# Side-chain swaps in a nanobody designed against SuhB

The target is the Nus factor SuhB from Gammaproteobacteria.

Target sequence: MTEAQRESLCDLIRQAGAHAQALRDAGLQVDKKSRQDFVSQADLAVEQQIKGWLQAHFPQEGFLGEESGFAGDEQTVWVLDPVDGTTNFILGMDYWCISLARVCQGELTLGIIYAPDRDEFFFAGRGEGAYLNGQRLTLREPDPDAVVVGMGRSSRAPASDYAQAIATLLDAGLEYRRFGAGALMLAHVAAGQLHAYYEAHMNSWDALAGMLLIEEAGGKCNAFLANEGLRRGNLVLAGCASVQPRLAALLAK

Starting nanobody, numbered sequentially and not by an antibody scheme: QVQLVESGGGVVQPGRSLRLSCAASGFTDGIIVMGWYRQAPGKQRELVARIFTIVGTPNYADSVKGRFTISRDNSKNTMYLQMNSLKPEDTAVYYCAAVTLLPGGKVEEHWGQGTQVTVSS

This is the structural model for those sequences.
């Protein structure tokens, strides 16, 4: 991937985000009951724009998208969630993002998370570091008595398992947050606003970009791609280097 | 700035067809939605059909489904409404509308001046 291609991809992702915002916020003089028609187009439009660009520039590479599923080569694959935090997006809350990752021969090589309403553009390359709006991210270890863990609920598990995970964290003196967009919460771990993230199962299109951001910022992640994690999803345990193993001891018994 | 000009209106008998055109000019690269709306005397303006420029999915009002077809010619920045099996109830001023996304993220709404369609025996 050339520097010119990288810049063009980042510009395209910004344009796709602006398009999604415009569709959500578009108001022809028509009454507001048309809003659902506009909002339902946003994730499809983002996916079509990004997929189309990738197909034009990397026609032999695979694509895995939340909306369109898997196509193409499995050794080199782009993994997209066009709108992570869809409920937040529909409600008009600013906590949602586009998440894009690249996996080459089982290795996560590139991660981008863009939150348009927050003007937050996250980028990581394997061995290149993690960045927010061009500023390098470097994790600092938190006060062990002031740890905040981001959490998501897997639809694959009963609500009682999620409630038990919360209770386990609270009993151990840890605090939690759940903001409704797992990819963006992972990016905020990389930025130091949260100290770790736990979800019993995430799909790869939500998890991969944020996990690379955390690793490239100096954090620690579980082996998400193990056991066919690309296609099947996996557990996510990611965060600051001192916090991640502590969470694994508490939650992954 | 986007300018929209409708054409193709007229007077026709029930059961006949008309084709409306909407030519867009100016900053047309930013158009994200185009549509047709109509207003009969004494009534509120209502959606007839619209099309999203990236995905290309049309939406239709229930009253025109199966009779009207919206389409877009990307190379000419022109939107069409093919109106078949016209009924007296379709009598209205038909307006072309567009929503544009400008550089910097600003969204603007644009309307044509309208073209009269009259369906009478």
């Amino acid at each position: 991937m050339t520097e010119a291609q990288r810049e063009s991809l980042c510009d395209l992702i910004r344009q796709a985000g602006a398009h999604a915002q415009a569709l959500r916020d578009a108001g022809l003089q028509v009454d507001k009951k048309s809003r659902q028609d506009f909002v339902s187009q946003a994730d499809l439009a983002v996916e079509q724009q990004i997929k189309g660009w990738l197909q034009a520039h990397f026609p032999q590479e695979g694509f895995l998208g939340e909306e369109s599923g898997f196509a193409g080569d499995e050794q080199t694959v782009w993994v997209l969630d066009p709108v992570d935090g869809t409920t937040n997006f529909i409600l008009g809350m600013d906590y949602w993002c586009i998440s894009l990752a690249r996996v080459c021969q089982g290795e996560l090589t590139l991660g981008i998370i863009y939150a348009p309403d927050r003007d937050e553009f996250f980028f990581a390359g394997r061995g290149e570091g993690a960045y927010l709006n061009g500023q390098r991210l470097t994790l600092r270890e938190p006060d062990p008595d002031a740890v905040v863990v981001g959490m998501g609920r897997s639809s694959r598990a009963p609500a009682s398992d999620y409630a038990q995970a919360i209770a386990t964290l609270l009993d151990a003196g840890l605090e939690y947050r759940r903001f409704g967009a797992g990819a963006l919460m992972l990016a905020h771990v990389a930025a130091g606003q949260l100290h770790a993230y736990y979800e019993a199962h995430m799909n790869s299109w939500d998890a991969l970009a944020g996990m690379l951001l955390i690793e490239e910022a100096g954090g620690k992640c579980n082996a998400f791609l193990a056991n066919e994690g690309l296609r099947r999803g996996n557990l996510v345990l990611a965060g600051c280097a001192s916090v991640q193993p502590r969470l694994a001891a508490l939650l992954a018994k | 700035q986007v300018q929209l000009v409708e054409s193709g209106g007229g007077v026709v008998q029930p059961g006949r067809s008309l084709r409306l055109s909407c030519a867009a000019s100016g900053f047309t690269d930013g158009i994200i939605v185009m549509g047709w709306y109509r207003q009969a005397p004494g009534k509120q303006r209502e959606l007839v059909a619209r099309i999203f420029t990236i995905v290309g999915t049309p939406n239709y009002a229930d009253s025109v489904k199966g009779r009207f077809t919206i389409s877009r010619d990307n190379s000419k920045n022109t939107m069409y409404l093919q109106m078949n099996s016209l009924k007296p109830e379709d009598t209205a001023v038909y307006y072309c509308a567009a929503v544009t996304l400008l550089p910097g993220g600003k969204v603007e709404e644009h309307w044509g001046q309208g073209t009269q369609v009259t369906v009478s025996s």

All structures and outcomes here are computed predictions, and none has been checked at the bench.

## Around the target's Asp37 and Phe38

The first variant carries R50L, in the binder's CDR2, and is expected to be a far weaker binder than the starting design. Arg50 forms a salt bridge with the target's Asp37, hydrogen bonds to its Ser34 and rests against its Phe38. Leucine is hydrophobic enough for an aromatic neighbor, but it is shorter and has no charged tip. The model cannot place this variant with confidence, plausibly because those polar links help set the nanobody's position.

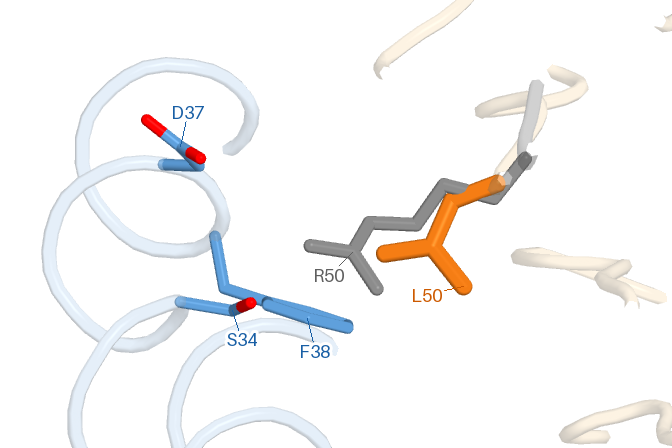
R50L, with the old side chain in gray, the new one in orange, and target residues Ser34, Asp37 and Phe38 in blue. Dashes in these pictures mark polar contacts in a single prediction; a bond that most other predictions lack is treated as absent in the text.

V33I, in CDR1, underperforms the starting design in silico by a wide margin. The binder's Val33 also touches the target's Phe38, and isoleucine adds just one carbon. No reliable complex emerges, so there are no new contacts to explain why so small a swap costs so much in this sequence.

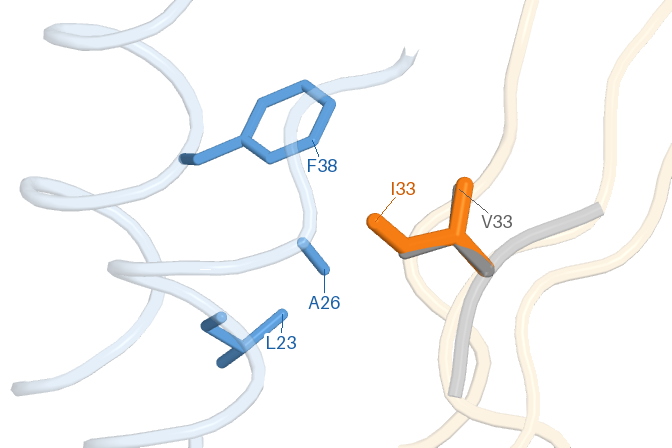
V33I beside the target's Leu23, Ala26 and Phe38.

With N59R in CDR2, the nanobody is less likely to bind, by the model. Its Asn59 lies against the target's Asp37. Arginine keeps that contact and adds a salt bridge, while the binder's Phe52 now reaches Asp37 too. These apparent gains do not explain the loss, and they show that pairing opposite charges is no guarantee of improvement.

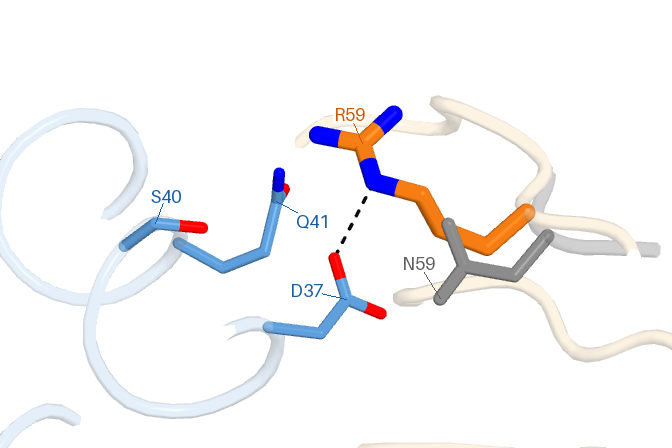
N59R with target residues Asp37, Ser40 and Gln41.

## CDR3 and CDR2 along the target's helices

L101F, in CDR3, performs about the same as the starting design in silico. The binder's Leu101 sits against Ala18 and Ala22 on a target helix, whereas phenylalanine meets His19 on that helix. Meanwhile, the binder's Ile32 trades the target's His19 for Leu23. The larger ring seems to redistribute the packing without improving it, and the swap is not kept.

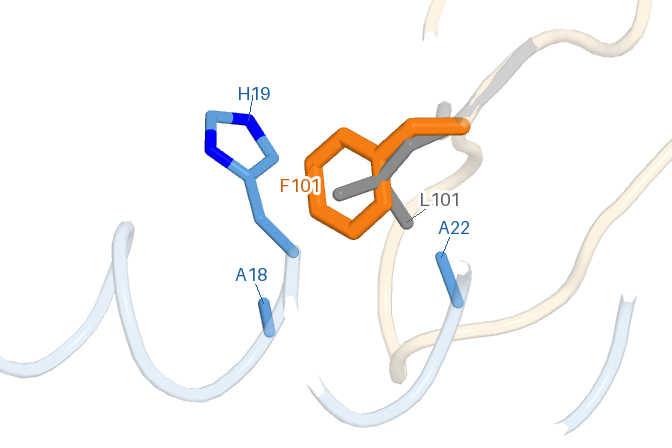
L101F near the target's Ala18, His19 and Ala22.

Back in CDR2, R50V makes binding far less likely, by the model. Valine is short and nonpolar, so it cannot reproduce arginine's bonds to the target's Ser34 and Asp37. As with leucine, the prediction settles on no dependable arrangement, which suggests that an aliphatic side chain alone is not enough here.

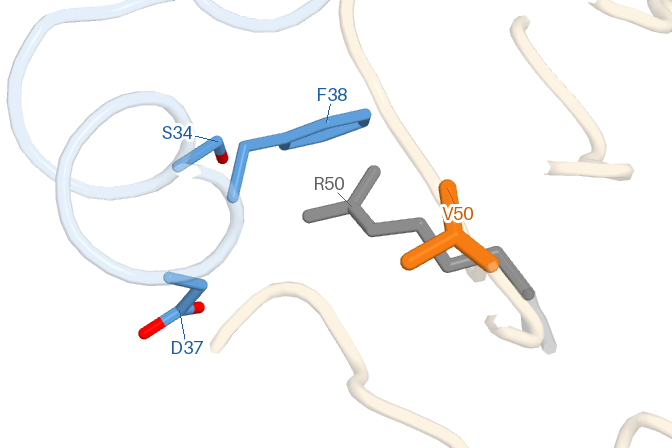
R50V with the target's Ser34, Asp37 and Phe38.

I54L, also in CDR2, leaves expected binding essentially unchanged. The binder's Ile54 nestles among the target's His19, Ala45 and Gln49 and makes a backbone hydrogen bond to Gln48. Leucine loses that bond but touches all the same residues, and the binder's Val55 picks up a contact with Gln48. This spot appears to accept either hydrophobic shape. The starting design remains the running best.

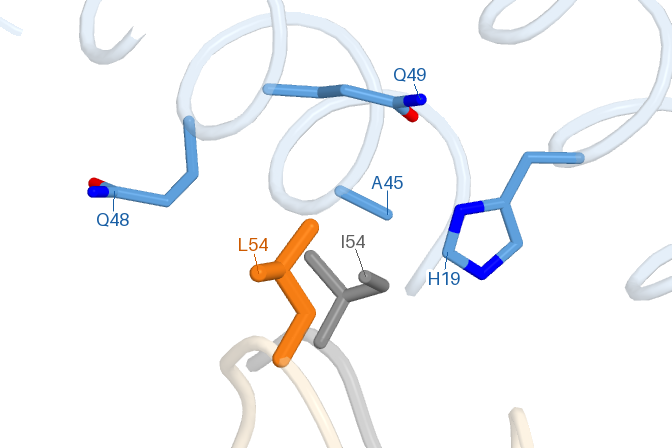
I54L among target residues His19, Ala45, Gln48 and Gln49.

## The helix face around Ala22 and Leu23

The variant with V107A, in CDR3, is expected to be a stronger binder than the starting design. The binder's Val107 touches the target's Ala22, while the smaller alanine reaches both Ala22 and Ala26. Alanines one helical turn apart offer a low, flat surface, and a short side chain probably lets the loop lie closer to it.

Other contacts shift as well. The binder's Ile32 gains the target's Leu23, framework residue Tyr37 hydrogen bonds to the backbone of the target's Leu28, and the binder's Arg50 settles against the target's Ser34. The binder's Leu101 lets go of Ala22. This variant becomes the running best.

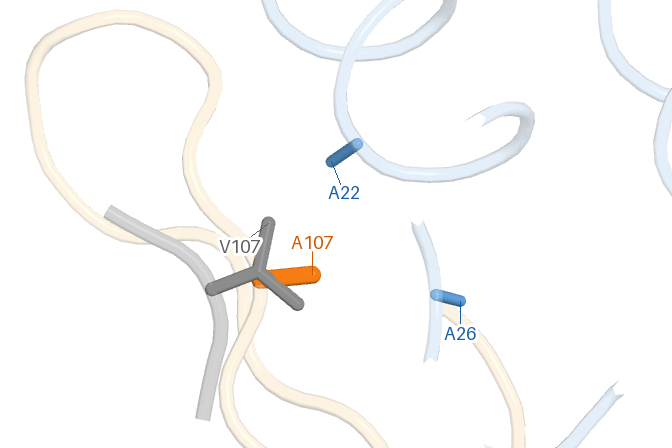
V107A facing the target's Ala22 and Ala26.

Added on top of V107A, V33I underperforms the running best in silico. This time there is a structure to inspect, and the binder's Ile33 touches the target's Leu23 as well as Phe38. However, the binder's Tyr37 and Arg50 take up with the target's Asp31, giving up the Leu28 backbone bond and the close fit against Ser34, respectively. The binder's Val99 also loses the target's Ala26. The added bulk may gain local contact at a cost to the wider fit, and valine stays.

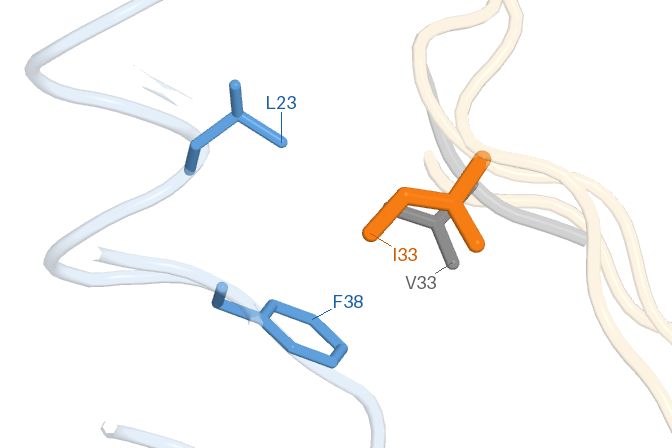
V33I with target residues Leu23 and Phe38.

G105R, in CDR3, gives what is expected to be a weaker binder than the running best. The backbone of the binder's Gly105 hydrogen bonds to the backbone of the target's Ala22, whereas arginine finds no lasting partner. The binder's Val99 and Ala107 both lose the target's Ala26, although its Leu101 regains Ala22. Glycine permits close approaches and backbone angles that other residues resist, and the loop may need that freedom to follow the helix.

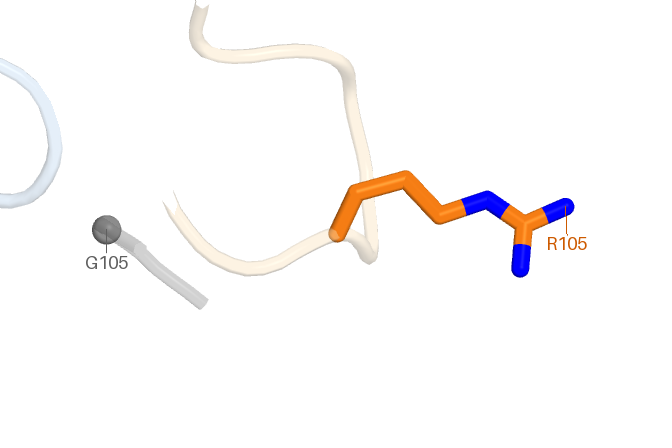
G105R, with the old binder overlaid on the new pose and no target residue near enough to draw.

By the model, I32Y in CDR1 is far less likely to bind than the running best. The binder's Ile32 fits against His19, Ala22 and Leu23 on the same target helix. With tyrosine, no trustworthy binding geometry is found. A long, rigid ring with a polar tip may simply be too much for a space that suits a compact hydrophobic group.

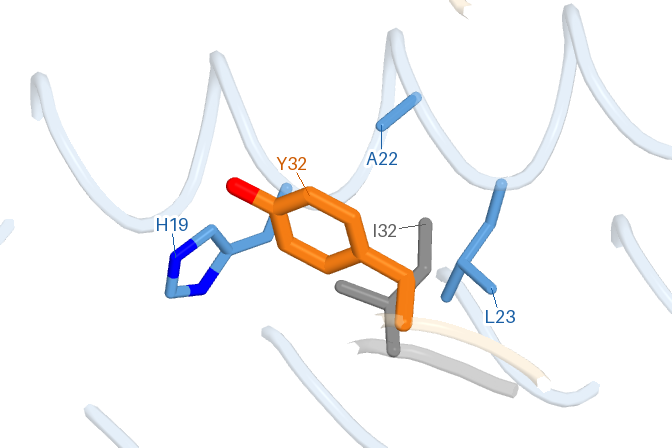
I32Y beside the target's His19, Ala22 and Leu23.

## From the acidic patch to His19 and Gln41

R50K, in CDR2, is on a par with the running best in silico. Lysine preserves the salt bridge to the target's Asp37, the hydrogen bond to Ser34 and the contact with Phe38, and adds a salt bridge to Asp31. In the binder's framework, Tyr37 switches from the target's Leu28 backbone to Asp31, and Arg45 meets the target's Val30.

Set beside leucine and valine, lysine suggests that this position needs length and a positive charge more than arginine in particular. With no clear gain, Arg50 is retained.

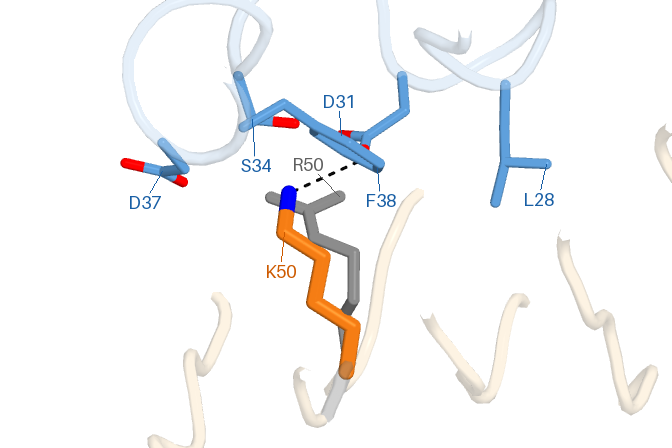
R50K with target residues Leu28, Asp31, Ser34, Asp37 and Phe38.

The CDR3 swap L101P outperforms the running best in silico. In this background the binder's Leu101 touches the target's Ala18 and His19, and proline keeps only His19. Over in CDR2, Thr57 now lies against the target's Gln41 and hydrogen bonds to it, while Arg50 eases away from the target's Ser34.

Proline restricts the backbone, so it may hold CDR3 in a shape that seats the whole nanobody better, even with less contact of its own. The running best now carries V107A+L101P.

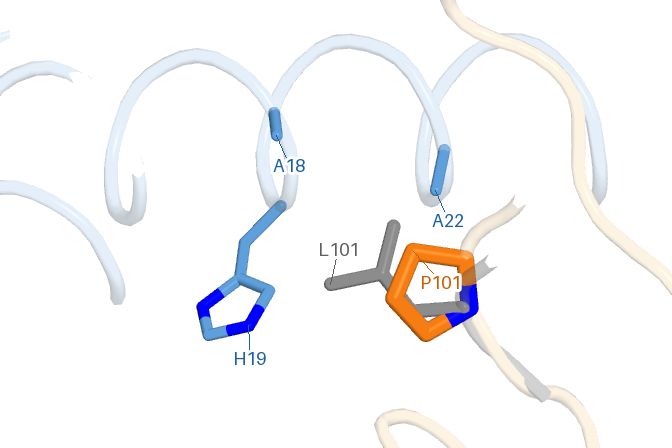
L101P near the target's Ala18, His19 and Ala22.

With V55T in CDR2, binding is about as likely as for the running best, by the model. The binder's Val55 leans on the target's Leu44 and Ala45. Threonine has nearly the same shape and keeps both, while also touching and hydrogen bonding to the target's Gln41. That bond may only repay the cost of taking a hydroxyl out of water. The swap is not carried forward.

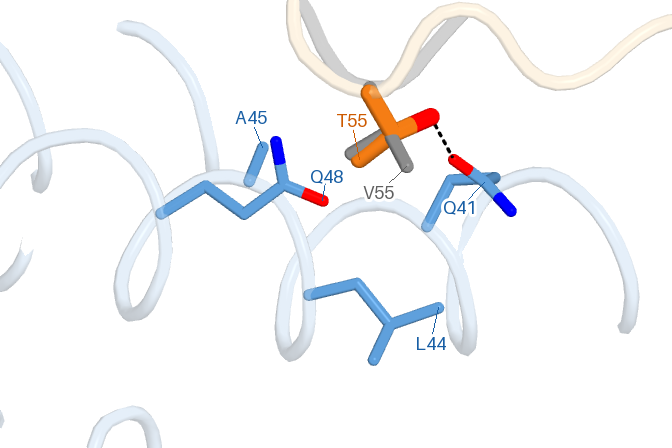
V55T among the target's Gln41, Leu44, Ala45 and Gln48.

## The surface surrounding Ala26

A107V, which returns valine to CDR3 with Pro101 now present, is expected to make a weaker binder than the running best. The binder's Ala107 touches the target's Ala22 and Ala26 and, in this design, forms a backbone hydrogen bond to Asp25. Valine contacts Ala22 and Asp25 but loses both that bond and Ala26. New links from the binder's Tyr37 to the target's Val30 and Asp31 evidently do not compensate. Alanine stays, having been favored with either leucine or proline at binder position 101.

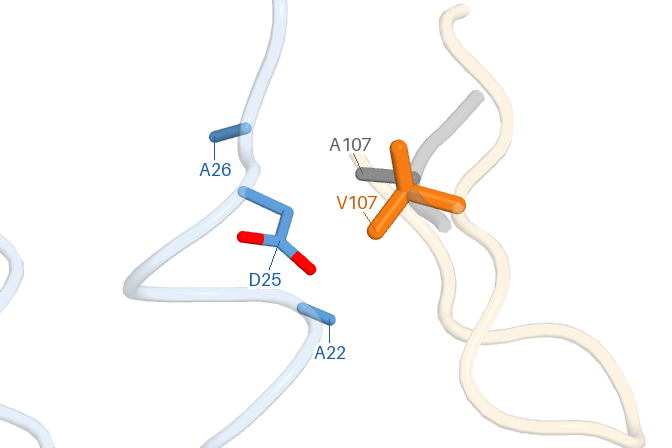
A107V facing target residues Ala22, Asp25 and Ala26.

On the V107A+L101P background, V33I makes the nanobody more likely to bind, by the model, and joins the running best. The binder's Ile33 keeps valine's contact with the target's Phe38 and extends to Leu23, with no contacts gained or lost elsewhere.

Isoleucine reaches those same residues in the V107A background, where it underperforms, and the only sequence difference between the two cases is L101P. A reasonable inference is that proline supports an arrangement with room for the extra carbon, which can then add hydrophobic contact without disturbing its neighbors.

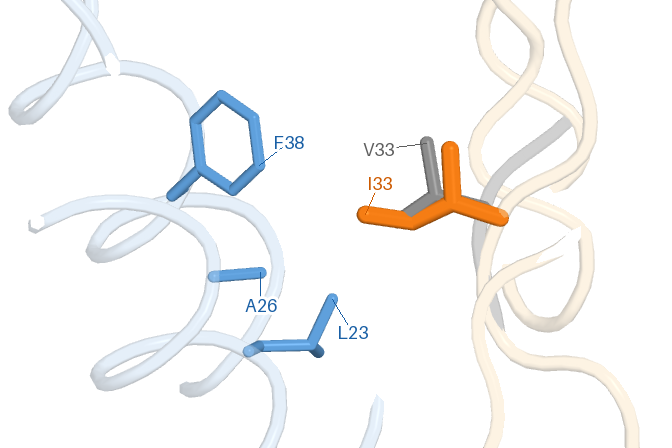
V33I with the target's Leu23, Ala26 and Phe38.

E109Q, in CDR3, roughly matches the running best in silico. The binder's Glu109 touches the target's Leu28 in the starting design, but by now it has no persistent contact, and neither does glutamine. Removing a charge probably matters little at a position so loosely involved, and glutamate is kept.

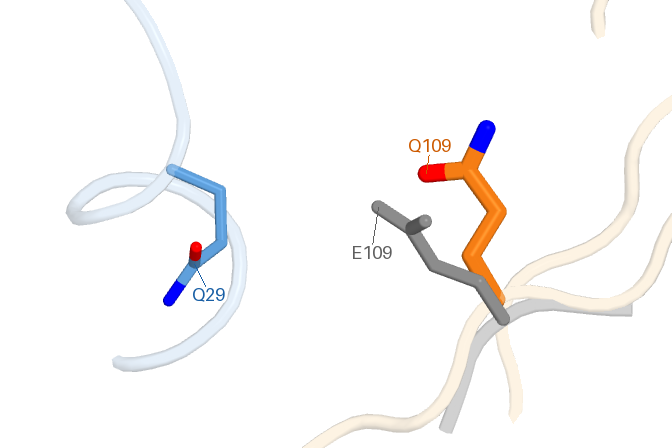
E109Q near the target's Gln29.

## The interface as a whole

The best design of the series carries V33I+L101P+V107A. It is expected to be a far stronger binder than the starting design, and its interface is predicted with confidence.

Final sequence: QVQLVESGGGVVQPGRSLRLSCAASGFTDGIIIMGWYRQAPGKQRELVARIFTIVGTPNYADSVKGRFTISRDNSKNTMYLQMNSLKPEDTAVYYCAAVTPLPGGKAEEHWGQGTQVTVSS

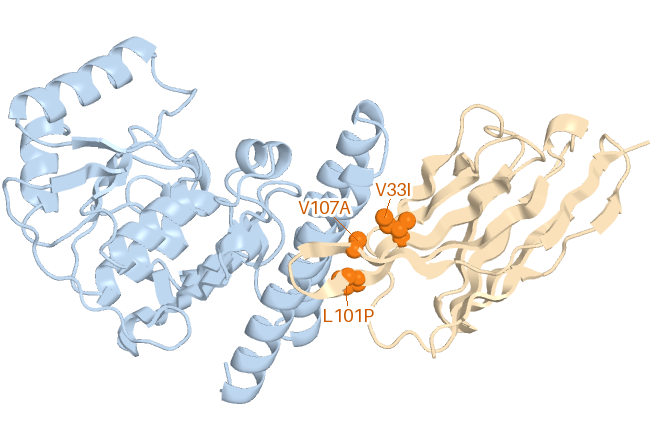
The whole final complex, with the target in pale blue, the binder in pale orange and the side chains of V33I+L101P+V107A as orange spheres.

The predictions favor a binder that covers SuhB's helices with closely fitted hydrophobic side chains. In CDR1, Ile32 lies against the target's His19, Ala22 and Leu23, and Ile33 spans the target's Leu23 and Phe38. In CDR2, Phe52 shares that patch, while Ile54 and Val55 cover the target helix around Ala45. Leucine at binder position 54 or threonine at 55 does about as well. The binder's Thr57 adds a hydrogen bond to the target's Gln41.

At binder position 50, the model prefers a long, positively charged side chain, either arginine or lysine. The target's nearby aspartates are a plausible reason, though only the contact with its Phe38 remains evident in the final complex. In CDR3, the preference is for small or shape-setting residues: proline at 101, glycine at 105 and alanine at 107. Ala107 lies along the target's Ala22, Asp25 and Ala26, with the binder's Lys106 also touching Asp25.

The predictions argue against leucine or valine at binder position 50, tyrosine at 32, arginine at 59 or 105, and valine at 107. They favor isoleucine over valine at 33 only in the design that already has both Pro101 and Ala107, so extra bulk against the target's Leu23 and Phe38 is best judged together with the CDR3 loop that accompanies it.